Scientist: The target is an SGNH/GDSL hydrolase family protein from Paraburkholderia terrae.

Target sequence: MRSEFRVLFVGNSYTTRNDMPTMLARLLEAGIPDMQVKVDVLAFGGASLAAHWNRGEVQKRLAAQKWNAVVLQDQSTRPLRALKSMQEHVRRFVDEIQISGAKPYLYMTWARKNDPASQANIVTAFQGLAKVTGARVIPVGLA

Starting minibinder: MTLEELESYYQIALQIIKDYVDDNGKIKPRPLSKKEYEELFGKNAKNAERLYKKLALEVEKANQ

Here is the predicted structure of the unmutated complex.
């Protein structure tokens, strides 16, 4: 068997839409020939990272096997409405992921269509999260 | 799938690959055929081709 690269996705429908984990695996296998990319998804409707932390399933999954990357996605309102809690839970997951030997990535979300004026504040919140936690923030699209 | 979503997937892939090169050394992204773009991305194949070619160039920079 060739080398395996394991990616764990943690989020909600933003993580699962368009079959993103599978599409990402195909992109990674094209970019790193001879690599077999394996993905797994922990997602449920409306989930925040606080909810994921309190369930404990991500921590169990990190302990059960080796991961190369973990992609974190918080609930879309949290950068504006619960930023301190978001920062704390991202920090907790980043610490756990790094202790497990994996690299953490933070998927940036966007403002809901009924509040488009908040987009700049969301970008600012994610830039702050990167600074405070050390997670690599992945921007989602540019207007 | 929107262009923003497609771009985010490429940015995730690009960052993961850059970190992989930092840890494990140089790689050469595989070229994709027109058929592969269509199979992977459907109606977004033209945009995906542009973005994957950009990804491959960024990886070559990281190799240096």
């Amino acid at each position: 068997m060739r080398s395996e690269f394991r990616v764990l996705f943690v989020g909600n429908s933003y993580t699962t839409r368009n079959d993103m984990p599978t599409m990402l695996a195909r992109l990674l296998e094209a970019g790193i020939p001879d690599m077999q990319v394996k993905v797994d998804v922990l997602a449920f409707g409306g989930a925040s990272l606080a909810a994921h932390w309190n369930r404990g399933e991500v921590q169990k999954r990190l302990a059960a096997q080796k991961w190369n990357a973990v992609v974190l996605q918080d609930q879309s309102t949290r950068p504006l409405r619960a930023l301190k809690s978001m920062q704390e839970h991202v920090r907790r997951f980043v610490d756990e992921i790094q202790i497990s030997g994996a690299k953490p990535y933070l998927y940036m979300t966007w403002a809901r269509k009924n509040d488009p004026a908040s987009q700049a504040n969301i970008v600012t919140a994610f830039q702050g999260l990167a600074k405070v936690t050390g997670a690599r923030v992945i921007p989602v699209g540019l207007a | 799938m929107t262009l923003e979503e497609l771009e985010s997937y490429y940015q995730i892939a690009l960052q993961i690959i850059k970190d992989y090169v930092d840890d494990n050394g140089k790689i050469k992204p595989r070229p994709l055929s027109k058929k592969e773009y269509e199979e992977l991305f459907g109606k977004n194949a033209k945009n995906a081709e542009r973005l994957y070619k950009k990804l491959a160039l960024e990886v070559e920079k990281a190799n240096q």

Every structure and binding outcome here is computed, not measured.

What does Ile16Gly do in the first trial?

Colleague: It is predicted to weaken binding greatly. Ile16, in the binder's first helix, rests against target Phe5, Leu28 and Tyr105, and with glycine the binder cannot be placed reliably. Glycine probably empties a hydrophobic pocket and loosens the helix.

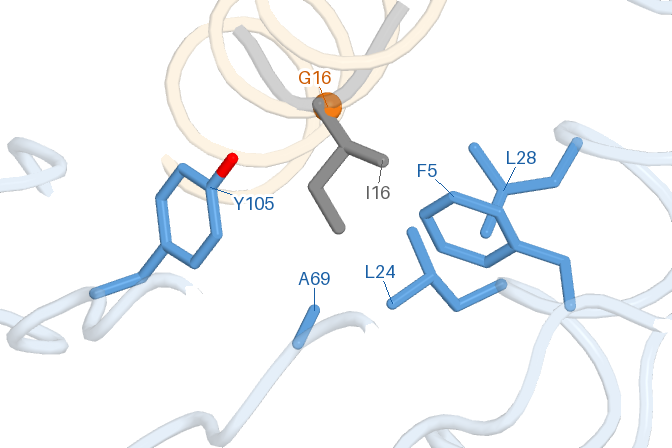
Ile16Gly is overlaid on the parent's pose near target Phe5, Leu28 and Tyr105, with the old side chain gray, the new residue orange and the target blue. Only one of the repeated predictions is pictured each time, with dashes for its possible hydrogen bonds; the text counts only contacts that most of the models share.

Scientist: And Tyr20Pro + Ile27Phe?

Colleague: That scores far below the parent sequence, with no dependable binding mode. Binder Tyr20 covers target Phe5, Ile32 and Met35, while Ile27, in the following loop, meets target Ile32. Proline could disrupt the helix and phenylalanine could crowd the loop, but their effects aren't separated.

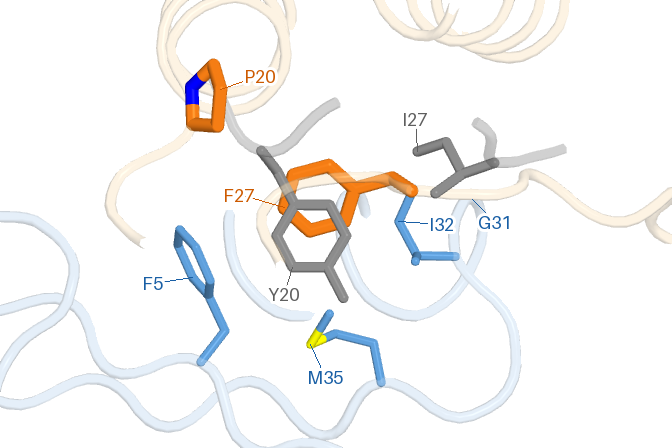
Tyr20Pro + Ile27Phe is shown with target Phe5, Ile32 and Met35.

Scientist: What about Tyr9Phe?

Colleague: Predicted binding is essentially unchanged. Without its hydroxyl, this first-helix residue loses hydrogen bonds to target Asn18 and the Arg17 backbone. It keeps target Met20 and Met23 and adds Leu27, so nonpolar contact may compensate.

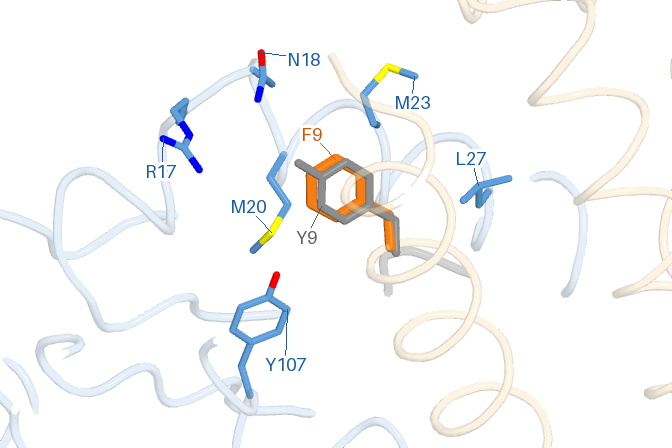
Tyr9Phe is shown with target Arg17, Asn18, Met20, Met23 and Leu27.

Scientist: How does Gln15Asp fare?

Colleague: It scores level with the parent sequence. Gln15 lies against target Tyr105 and Arg136, and aspartate trades Tyr105 for Ile138. Despite its charge, it forms no salt bridge with Arg136.

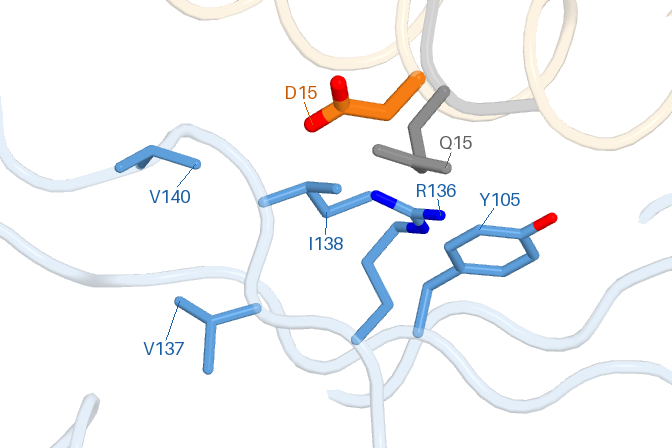
Gln15Asp is shown with target Tyr105, Arg136 and Ile138.

Scientist: Ser8Ala + Arg30Lys?

Colleague: The prediction hardly moves. Alanine keeps serine's contacts with target Tyr107 and Val140. In the binder's loop, Lys30 retains the backbone hydrogen bond to target Ala30, which needs no particular side chain, but now leans on target Pro33. Binder Pro29 leaves target Gly31.

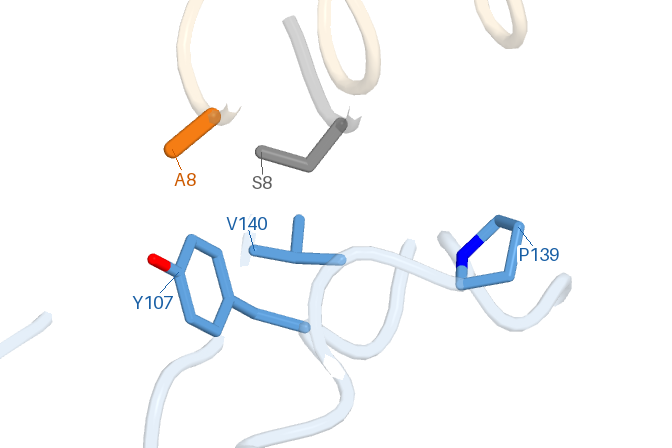
Ser8Ala is shown with target Tyr107 and Val140.

Scientist: And Gln11Leu + Arg30Lys?

Colleague: It comes out about even in the prediction. The loop changes as before. Binder Gln11 only grazes target Ile138, and leucine merely brushes Ile138 and Pro139, probably too exposed for its hydrophobicity to help.

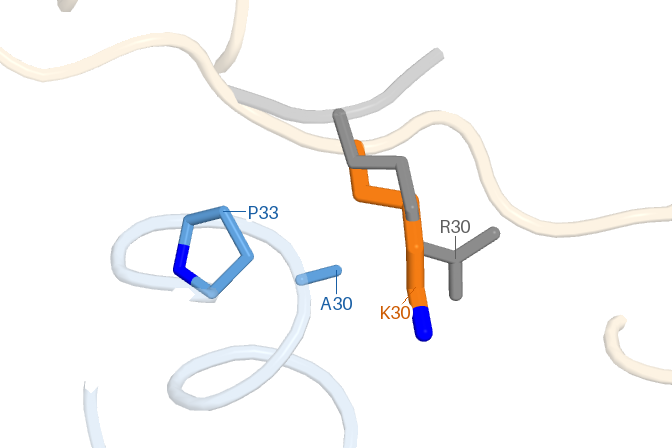
Arg30Lys is shown with target Ala30 and Pro33.

Scientist: What happens with Tyr9Leu + Leu40Ile?

Colleague: The pair is predicted to boost binding greatly and becomes the parent sequence. Leu9 gives up tyrosine's hydrogen bonds and nestles among target Met20, Met23, Leu24 and Leu27. In the second helix, Ile40 keeps target Arg26 and adds Met23. Binder Met1 and Glu4 also gain hydrogen bonds involving backbone, with target Asn18 and Trp110 respectively. A closer hydrophobic fit is plausible, though this trial can't credit either substitution alone.

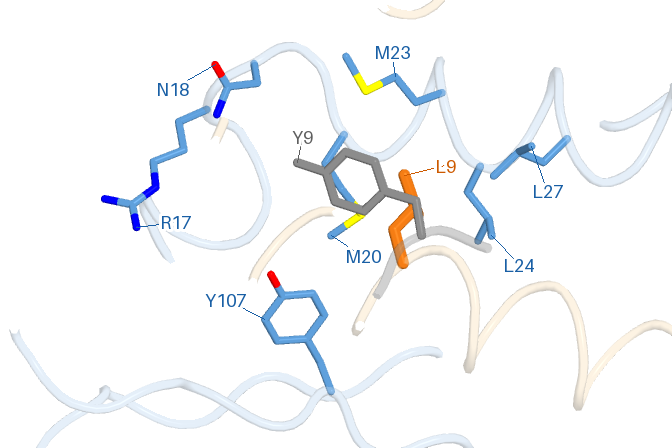
Tyr9Leu is shown with target Met20, Met23, Leu24 and Leu27.

Scientist: From there, Leu9Phe + Phe41His?

Colleague: It is predicted to bind more weakly. Phe9 reaches the same residues as leucine. In the second helix, Phe41 spans target Met23 and Leu27, whereas histidine keeps only Met23. Binder Ile12 also loses target Leu24. I suspect the polar histidine suits this greasy patch poorly, but it isn't tested alone.

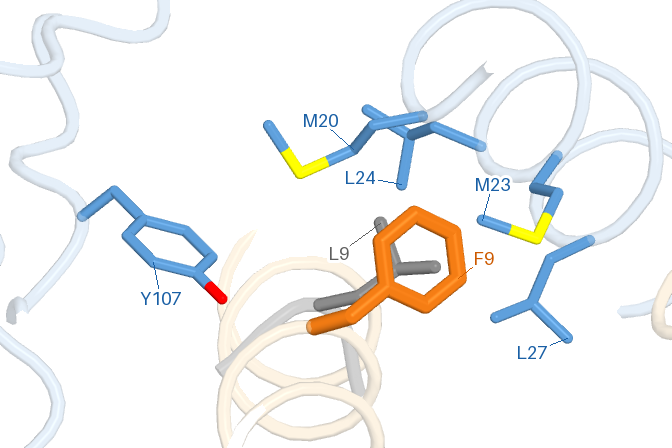
Leu9Phe is shown with target Met20, Met23, Leu24 and Leu27.

Scientist: What about Ile12Leu?

Colleague: It comes out ahead in the prediction and is carried forward. Leucine keeps isoleucine's contacts with target Leu24, Val71, Tyr107 and Ile138 and adds Tyr105. Branching farther from the backbone may fit this pocket better, apparently outweighing hydrogen bonds lost at binder Glu4 and Ser8.

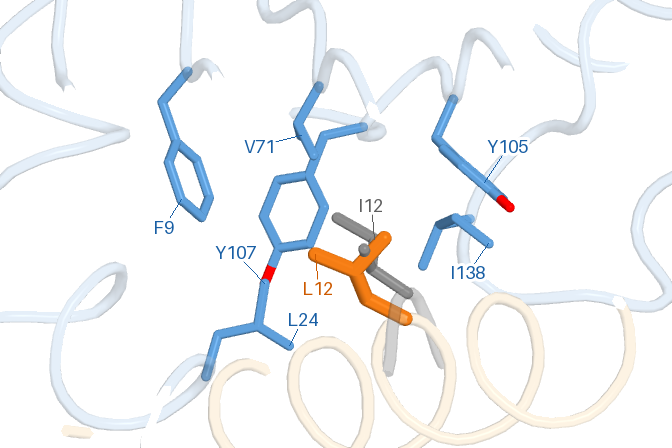
Ile12Leu is shown with target Leu24, Val71, Tyr105, Tyr107 and Ile138.

Scientist: And Tyr10Phe + Asp22Lys?

Colleague: Together they are predicted to strengthen binding, and both join the parent sequence. Phe10 touches target Leu27 just as tyrosine does. Asp22 has no stable partner, and lysine puts a positive charge near target Arg136, normally unfavorable. Binder Tyr52 gains target Leu27 and Asp19 settles against target Tyr105, but the substituted residues' own contacts don't explain the gain.

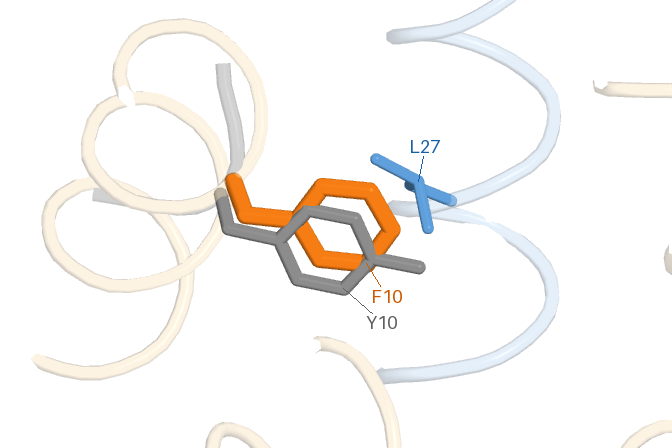
Tyr10Phe is shown with target Leu27.

Scientist: Met1Tyr?

Colleague: It is predicted to diminish binding. Like methionine, tyrosine at the binder's tip touches target Asn18, Met20 and Met23, but the backbone hydrogen bond to Asn18 disappears. Binder Asp19 also stops resting against target Tyr105. The rigid ring may be harder to accommodate.

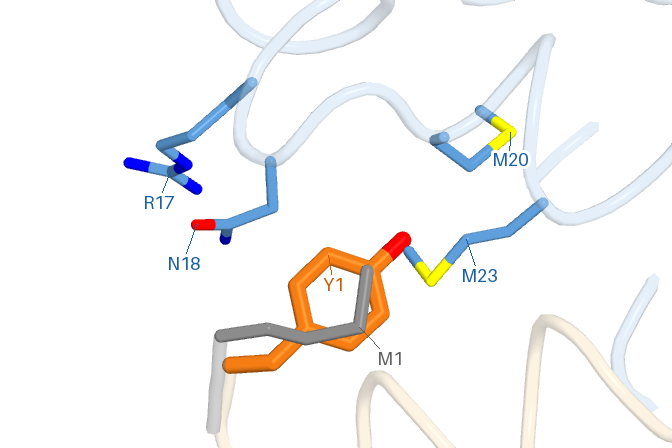
Met1Tyr is shown with target Asn18, Met20 and Met23.

Scientist: How does Leu12Met do?

Colleague: It scores about the same as the parent sequence. Methionine exchanges target Tyr105 for Met20 and keeps the rest of the pocket. So the Tyr105 contact seems dispensable here, and what leucine and methionine share may matter more: neither branches next to the backbone.

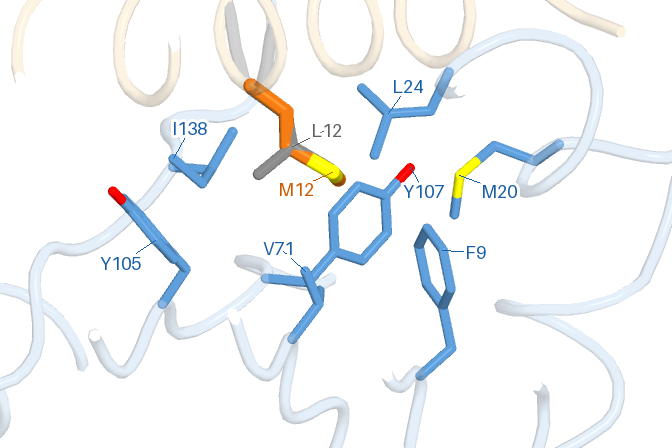
Leu12Met is shown with target Met20, Leu24, Val71, Tyr105 and Tyr107.

Scientist: Met1Gln + Ile16Val?

Colleague: Predicted binding holds steady. Gln1 touches only target Asn18 and lacks the backbone hydrogen bond, so losing that bond isn't always costly. Val16 still reaches target Phe5, Leu28 and Tyr105. New hydrogen bonds from binder Ser8 and Leu9, to target Gly141 and Tyr107 respectively, may offset any loss.

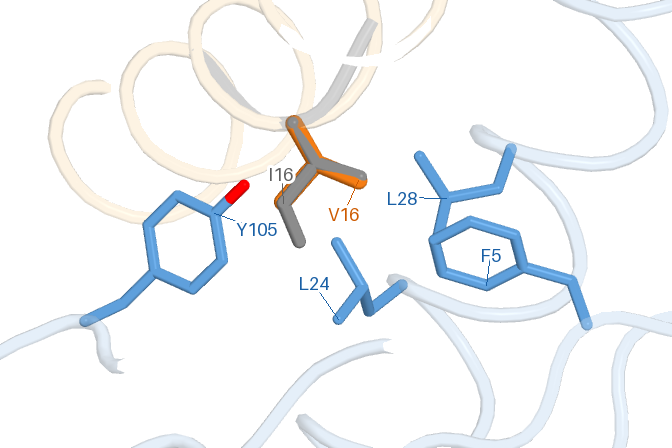
Ile16Val is shown with target Phe5, Leu28 and Tyr105.

Scientist: And Gln15Ser + Lys18Leu?

Colleague: That falls far behind in the prediction, and the binder's position becomes uncertain. Gln15 lies across target Tyr105, Arg136 and Ile138, while binder Lys18 has no consistent partner. Serine may be too small, or an exposed leucine may disturb the helix's placement. Since aspartate is tolerated at 15 earlier, glutamine itself doesn't seem essential.

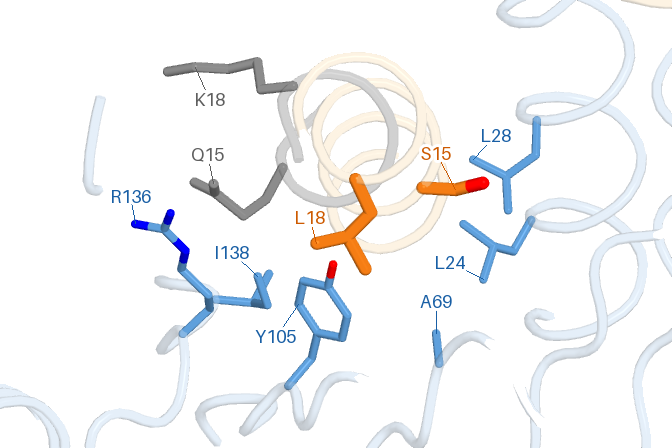
Gln15Ser + Lys18Leu is overlaid on the parent's pose near target Tyr105, Arg136 and Ile138.

Scientist: What about Asp19Met + Pro29His?

Colleague: It is predicted to bind much more weakly. Asp19 forms a salt bridge with target Arg136 and a hydrogen bond with Tyr105, while methionine retains only a contact with Lys103. His29 just skims target Gly31, where proline sits snugly. The binder shifts, and its Leu9, Ile16 and Ile17 lose contacts. Removing a polar anchor is a likely cause, though the loop change may contribute.

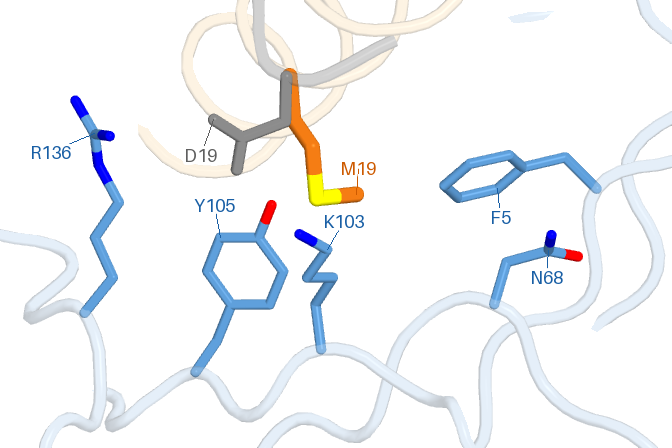
Asp19Met is shown with target Lys103, Tyr105 and Arg136.

Scientist: Glu4Leu?

Colleague: Binding is predicted to stay much the same. Glu4, early in the first helix, touches target Val140, and leucine only grazes target Trp110. This edge position seems to contribute little.

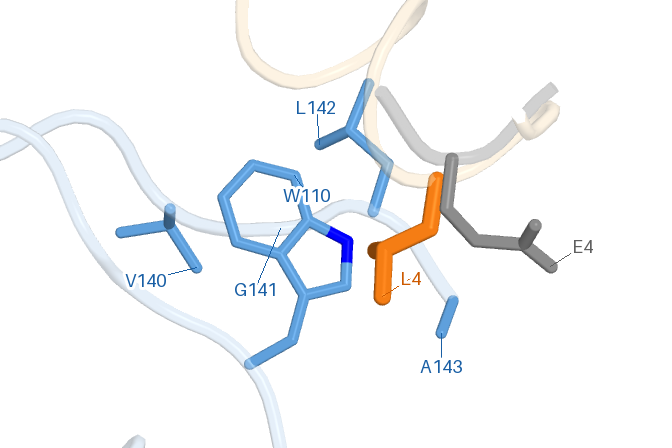
Glu4Leu is shown with target Trp110 and Val140.

Scientist: And Leu9Tyr?

Colleague: It scores on a par with the parent sequence. Tyrosine regains its hydrogen bond to target Asn18 and touches Tyr107, but loses Leu24 and Leu27. This suggests the earlier large gain owes more to Ile40 or the combination than to Leu9 alone, although the surrounding sequence has since changed.

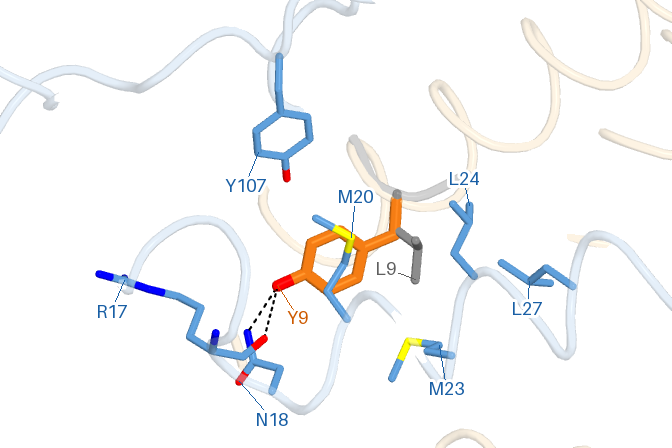
Leu9Tyr is shown with target Asn18, Leu24, Leu27 and Tyr107.

Scientist: Which design is best overall?

Colleague: The one carrying Tyr9Leu + Tyr10Phe + Ile12Leu + Asp22Lys + Leu40Ile. It is predicted to bind far more tightly than the start, with a confidently modelled interface.

Final sequence: MTLEELESLFQLALQIIKDYVKDNGKIKPRPLSKKEYEEIFGKNAKNAERLYKKLALEVEKANQ

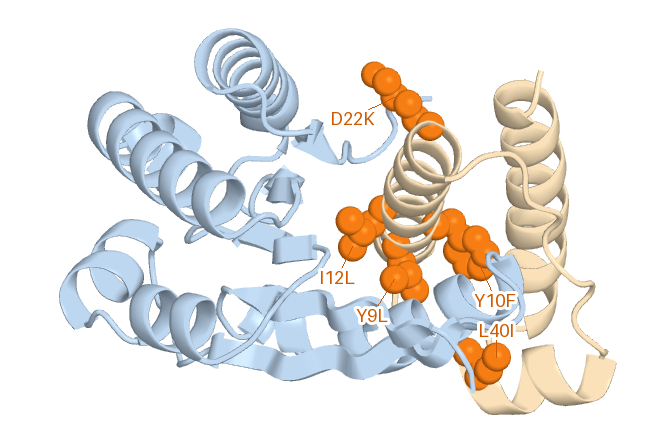
The final complex shows the target in pale blue, the binder in pale orange and the substituted side chains as orange spheres.

Scientist: So what does this target want from a binder?

Colleague: The predictions favor a helix with a hydrophobic face, formed by binder positions 9, 12, 13, 16, 17 and 20. Position 12 prefers leucine or methionine, 16 takes isoleucine or valine, and 9 accepts leucine or an aromatic ring. The best design keeps Tyr20 against target Phe5, Ile32 and Met35, and sets Ile40 and Phe41 over target Met23. Binder Asp19 and Asp23 supply negative charges for target Arg136 and Lys103, while a loop backbone bonds to target Ala30.

The predictions disfavor glycine at 16 and tyrosine at 1, and show no gain from leucine at peripheral positions 4 or 11. On the weaker evidence of paired substitutions, they also argue against proline at 20, histidine at 41, serine at 15 alongside leucine at 18, and giving up the acid at 19.